Side-chain changes in a minibinder against a Vibrio DUF1840 protein

The starting design was a helical minibinder of 81 residues, whose second, third and fourth helices lay against a DUF1840 domain-containing protein from Vibrio. All structures and binding effects described here were computed, and none was measured.

Target sequence: MLVKFSCKSYSNIIMFHDIASHMLKMMGQSTNIPGVIEAEDVPSALEHLQQSLKHESDLPEIESFEDDEDVMGNAVSLKNRALPLIELLSAASRDKCDVMWDKE

Starting binder: SAIRRAVAGMNLPQLKEVLAQLIKGLARVYDRLKERRPRLGARVKAAASKAIPVLHSSNDMAEIRRRIEISYDFYQRVKNQ

Binder Ala27, Lys45, Ala48 and Ile52 surrounded Phe16 on a target strand, and binder His56 hydrogen bonded to that strand's backbone at Ile14. Binder Lys24 and Lys45 formed salt bridges with target Glu104 and Asp18, respectively. Helices 3 and 4 also met an acidic target loop around Asp70. Each variant was made from, and compared with, the best design so far, called the parent sequence.

The first change, P53S, replaced a helix 3 proline that had no lasting target contact. It was predicted to be beneficial and was kept. Ser53 touched target Val76, while binder Arg43 and Arg66 gained salt bridges to target Asp68 and Asp70. Proline lacks a backbone amide hydrogen, so removing it may have let the helix settle.

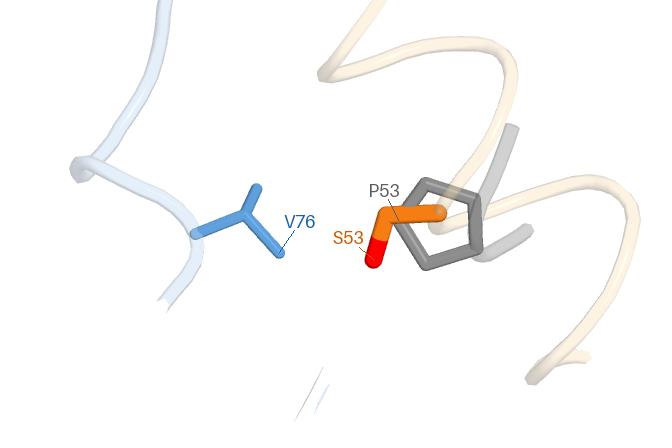
P53S beside target Val76, with the old side chain gray, the new one orange and the target blue. Here and below, any dashes link polar atoms that lie close in one sampled model; a bond that most other predictions lack is treated as absent in the text.

H56N altered the helix 3 histidine that lay against target Ile13 and Pro84 and bonded to target Ile14. The predicted effect was neutral, and the parent sequence stayed. Asparagine preserved these interactions, suggesting that the ring was dispensable.

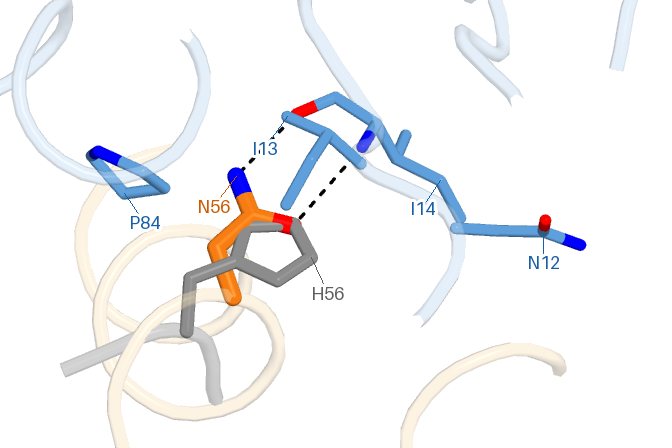
H56N with target Asn12, Ile13, Ile14 and Pro84.

A46V enlarged a helix 3 alanine that touched target Met72. It was expected neither to help nor to hurt, and was not kept. Valine met target Val71 instead, and binder Arg43 traded target Asp67 for Asp70, so gains and losses may have balanced.

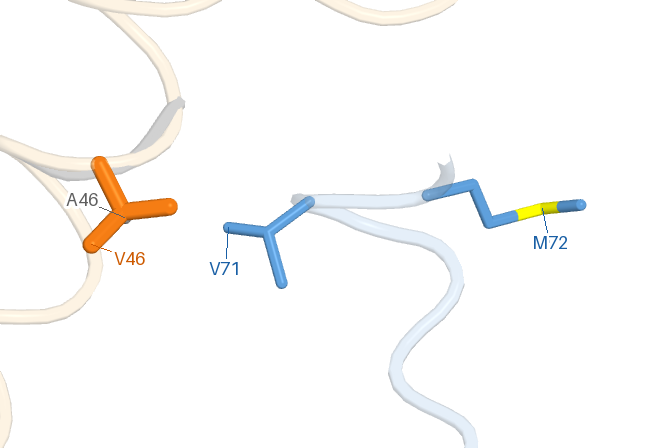
A46V with target Val71 and Met72.

A27I+D31M+A48L changed two alanines facing target Phe16, the first also touching target Leu2, and an aspartate bonded to the backbone of target Met1. This variant was predicted to be strongly deleterious. The binder could no longer be placed reliably. Crowding around target Phe16 was a plausible cause, although no change was isolated.

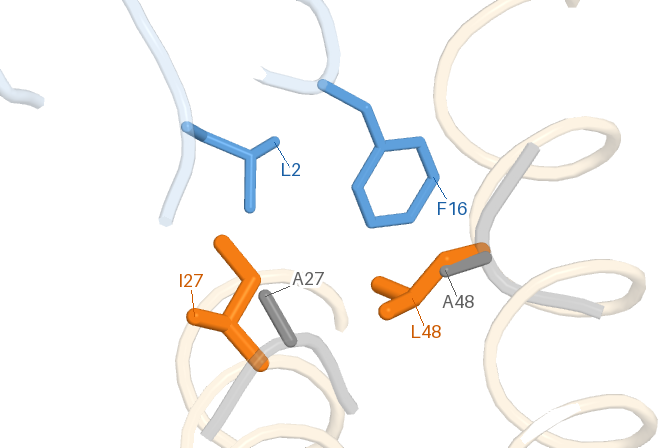
A27I and A48L with target Leu2 and Phe16.

In A42Y+A48V+R67Y, the original Ala42 grazed target Phe65, Ala48 met target Phe16, and Arg67 on helix 4 bonded to the target backbone at Asp70 and Val71. The combination was expected to hurt. Valine still reached target Phe16, but neither tyrosine found a steady partner. Losing the arginine's hydrogen bonds may have contributed.

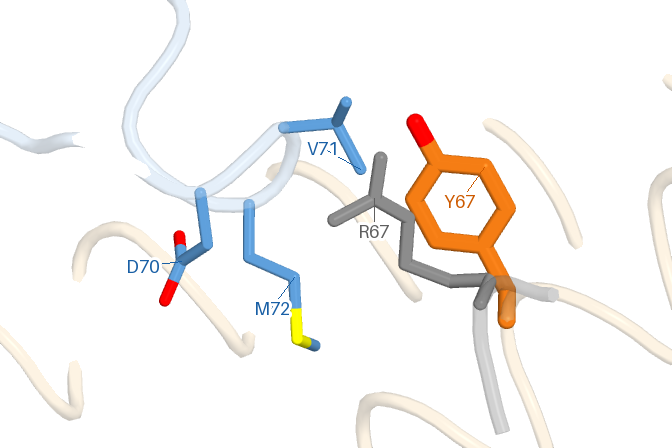
R67Y with target Asp70, Val71 and Met72.

A46W put tryptophan in place of the alanine beside target Met72. The prediction was neutral, so alanine stayed. The ring reached target Phe65 and Ala75, but binder Arg67 lost its bonds to the target backbone, perhaps cancelling the gain.

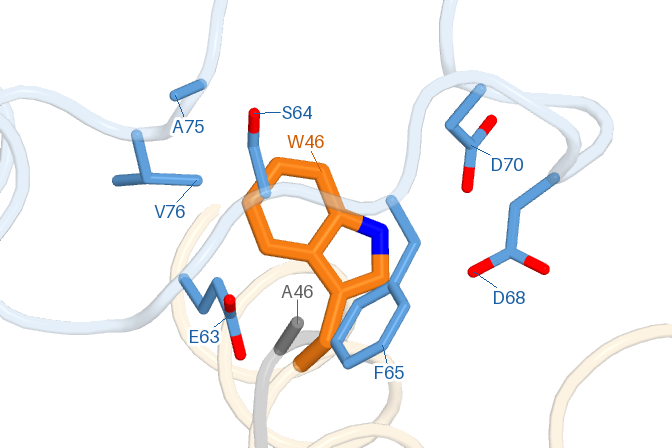
A46W with nearby target residues, including Phe65 and Ala75.

K45R+H56Q+R66E changed the lysine paired with target Asp18, the histidine bonded to target Ile14, and the helix 4 arginine paired with target Asp70. It was expected to hurt greatly. Arg45 and Gln56 retained their predecessors' contacts, whereas Glu66 lost the salt bridge. Negative charge beside an acidic loop was the likeliest explanation, though it was not tested alone.

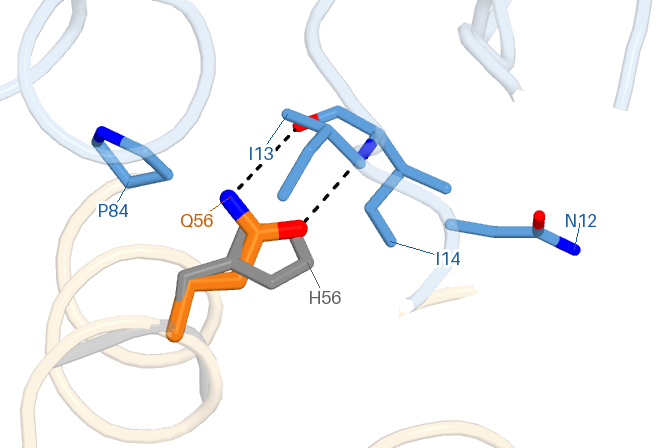
H56Q with target Asn12, Ile13, Ile14 and Pro84.

K50Y replaced a helix 3 lysine resting against target Met72. Predicted to be beneficial, it joined P53S in the parent sequence. Tyrosine covered both Met72 and Gly73 of the target. A flat ring probably suited the backbone left exposed at glycine.

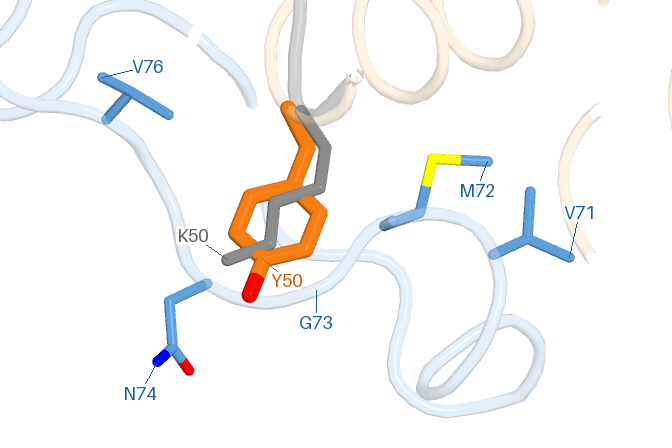
K50Y with target Val71, Met72, Gly73, Asn74 and Val76.

K24P exchanged the helix 2 lysine that paired with target Glu104. The change was predicted to be deleterious. Proline only brushed target Leu2, and the cost probably came from the missing salt bridge, strain in the helix, or both.

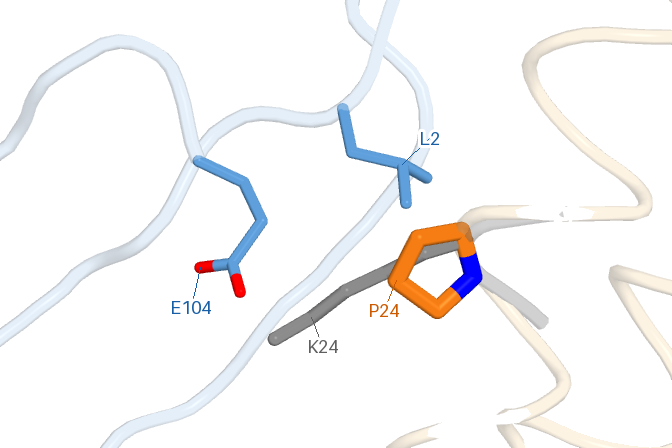
K24P with target Leu2 and Glu104.

R28E reversed the charge of a helix 2 residue with no stable target partner. It was predicted to be neutral and was set aside. Glutamate found no partner either, which probably explained the indifference.

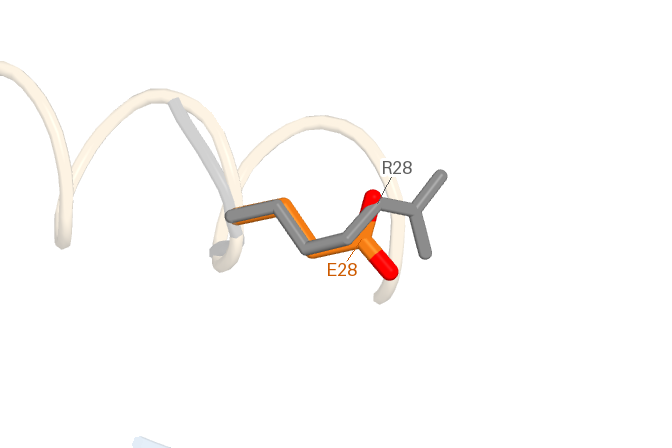
R28E, with no target residue near enough to draw.

K34E reversed another helix 2 charge outside the contact surface. Its predicted effect was also neutral, leaving the parent sequence unchanged. Glu34 likewise stayed clear of the target.

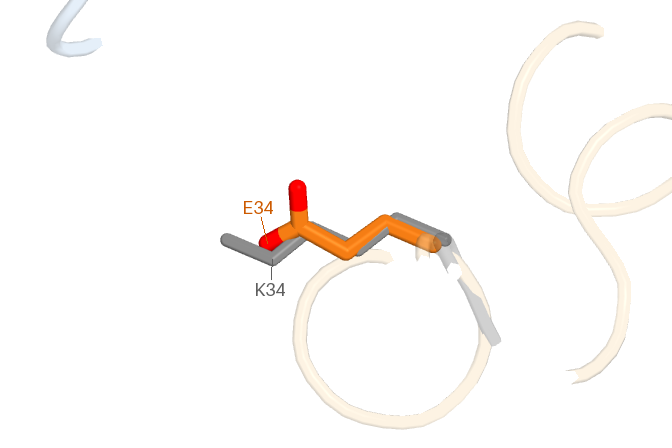
K34E, with no target residue within drawing distance.

S53M lengthened the side chain next to target Val76. No benefit or harm was expected, and serine remained. Methionine touched the same valine, suggesting that the earlier gain owed little to serine's hydroxyl group.

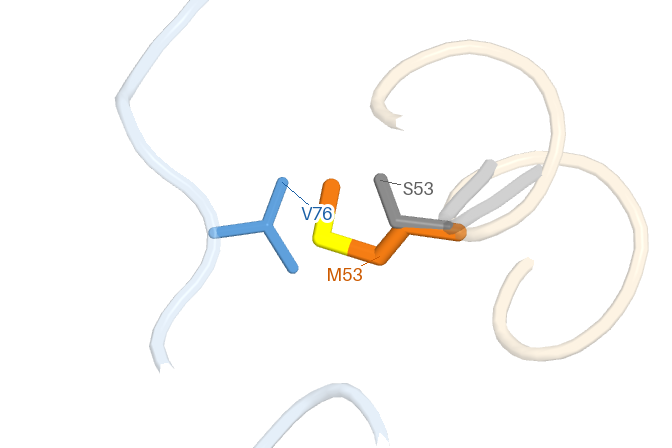
S53M with target Val76.

A48F placed an aromatic ring at the helix 3 alanine facing target Phe16. This single change was predicted to be severely deleterious, and no dependable binding arrangement emerged. The space apparently had a size limit: the valine variant had kept its contact, whereas the leucine and phenylalanine variants could not be seated.

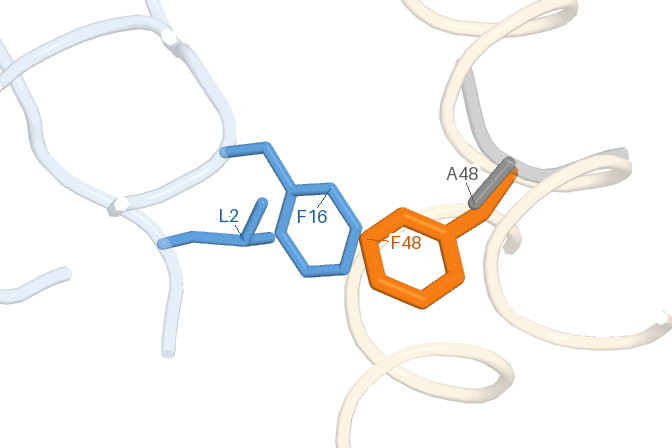
A48F with target Leu2 and Phe16.

L22A+K34E+S57Q changed two helix 2 residues lacking steady target contacts and a helix 3 serine that skimmed target Pro84. It was expected to help, and all three changes entered the parent sequence. Gln57 lay against target Pro84 and hydrogen bonded to the backbone of target Asn80, while Ala22 and Glu34 stayed off the interface. Glutamine's longer reach was a plausible reason, since K34E alone had been neutral, but a contribution from L22A could not be excluded.

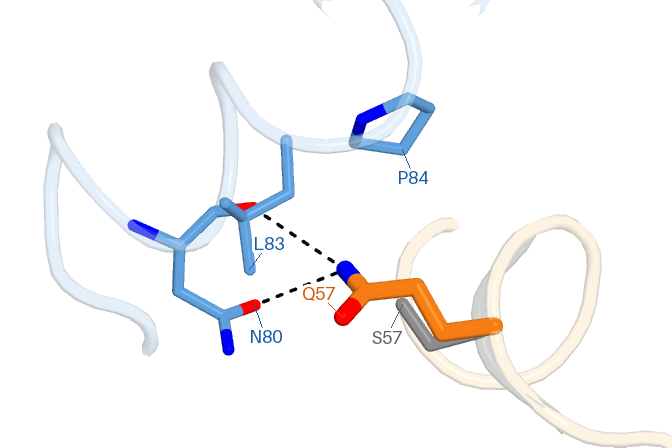
S57Q with target Asn80, Leu83 and Pro84.

I70W enlarged a helix 4 isoleucine that now contacted target Met72. The predicted effect was deleterious. Tryptophan kept that contact, but binder Ala47 and Arg67 lost interactions with target Val71, and binder Tyr50 left target Gly73. The bulky ring may have displaced the loop.

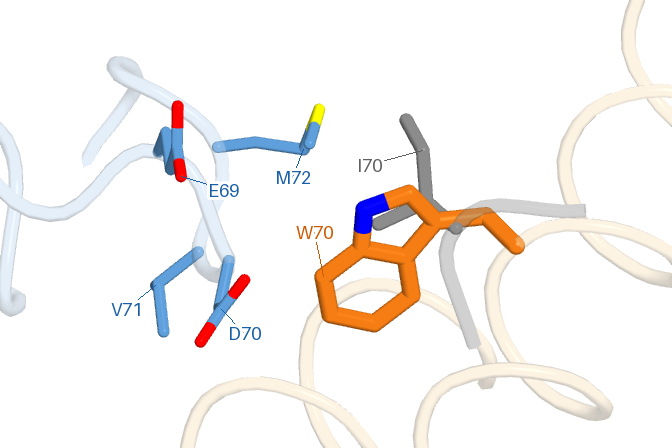
I70W with target Glu69, Asp70, Val71 and Met72.

Y50P replaced the tyrosine that by then lay across target Gly73 and Asn74. It was expected to hurt badly. Proline retained only target Asn74, the binder shifted, and its Arg43 lost target Phe65 and Asp68. Removing the ring and disturbing helix 3 probably both mattered.

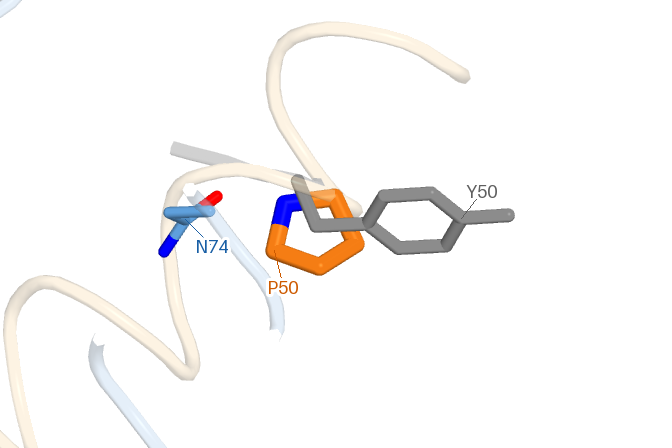
Y50P with target Asn74, the old binder overlaid on the new pose.

M61P+R66K+D73E changed three helix 4 residues, of which only Arg66 reached the target, lightly, at Met72. The variant was predicted to be highly deleterious. None of the new residues held a target contact, and binder Arg67 lost its bond to target Met72. Proline may have distorted the helix, but the contacts did not identify a cause.

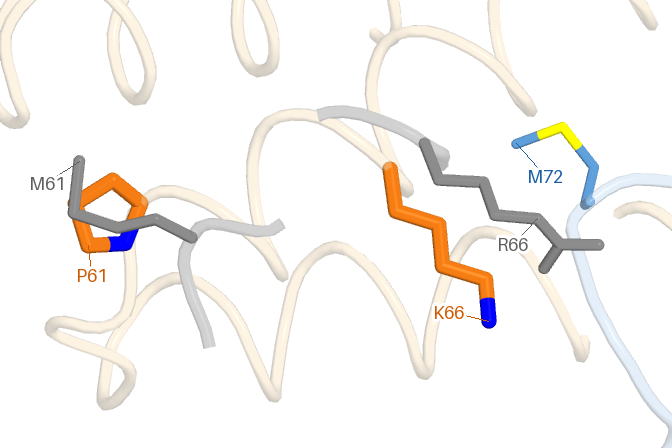
R66K and M61P with target Met72.

I23V shortened a helix 2 residue in slight contact with target Leu2 and Ile14. It was predicted to be neutral and was not adopted. Valine made the same marginal contacts, so the missing carbon apparently mattered little.

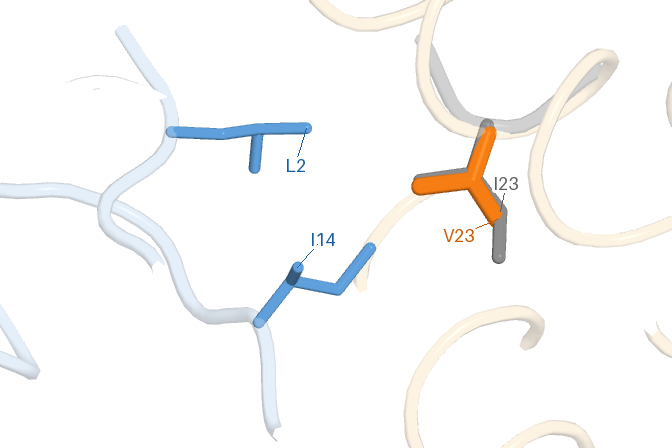
I23V with target Leu2 and Ile14.

Y30R replaced a helix 2 tyrosine that leaned on target Phe16. The prediction was neutral, and tyrosine stayed. Arginine only grazed target Met1 and Phe16, suggesting that an aromatic contact from this position was optional.

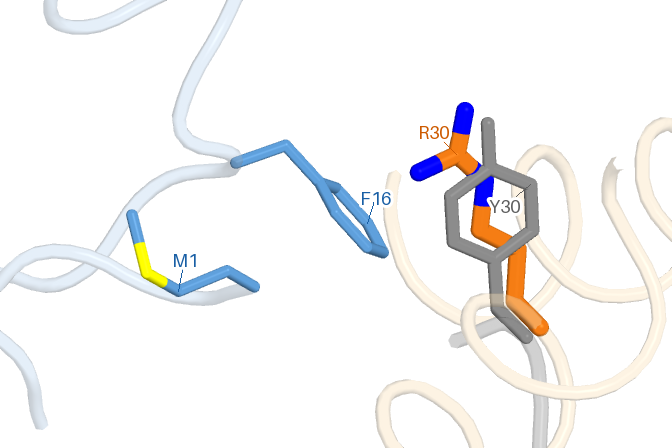
Y30R with target Met1 and Phe16.

The best design overall carried L22A+K34E+K50Y+P53S+S57Q. Together these changes were predicted to be strongly beneficial relative to the start, and the interface was modelled with confidence.

Final binder: SAIRRAVAGMNLPQLKEVLAQAIKGLARVYDRLEERRPRLGARVKAAASYAISVLHQSNDMAEIRRRIEISYDFYQRVKNQ

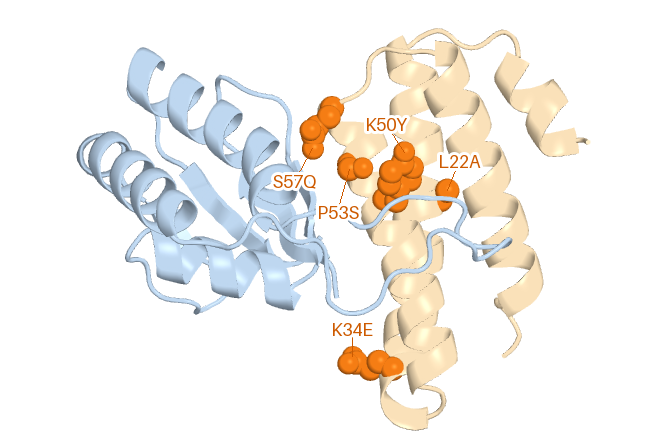
The final complex, with the target pale blue, the binder pale orange and the side chains that differ from the start as orange spheres.

Along the target strand, the predictions favored a close fit around Phe16, made by small binder residues at 27 and 48 and hydrophobic Ile52. Binder position 56 suited a hydrogen-bonding side chain, histidine or asparagine, facing the backbone of target Ile14. Binder Gln57 extended the interface to target Asn80 and Pro84, while binder Lys24 and Lys45 paired with target Glu104 and Asp18.

At the target's acidic loop, the favored binder had tyrosine at 50, serine or methionine at 53, isoleucine rather than tryptophan at 70, and arginines at 43, 67 and 77 for salt bridges and backbone hydrogen bonds. Binder positions 23, 28, 30, 34 and 46 tolerated the changes tried. The predictions argued against bulk at 48, proline in the contacting helices and, less certainly, added negative charge facing the loop.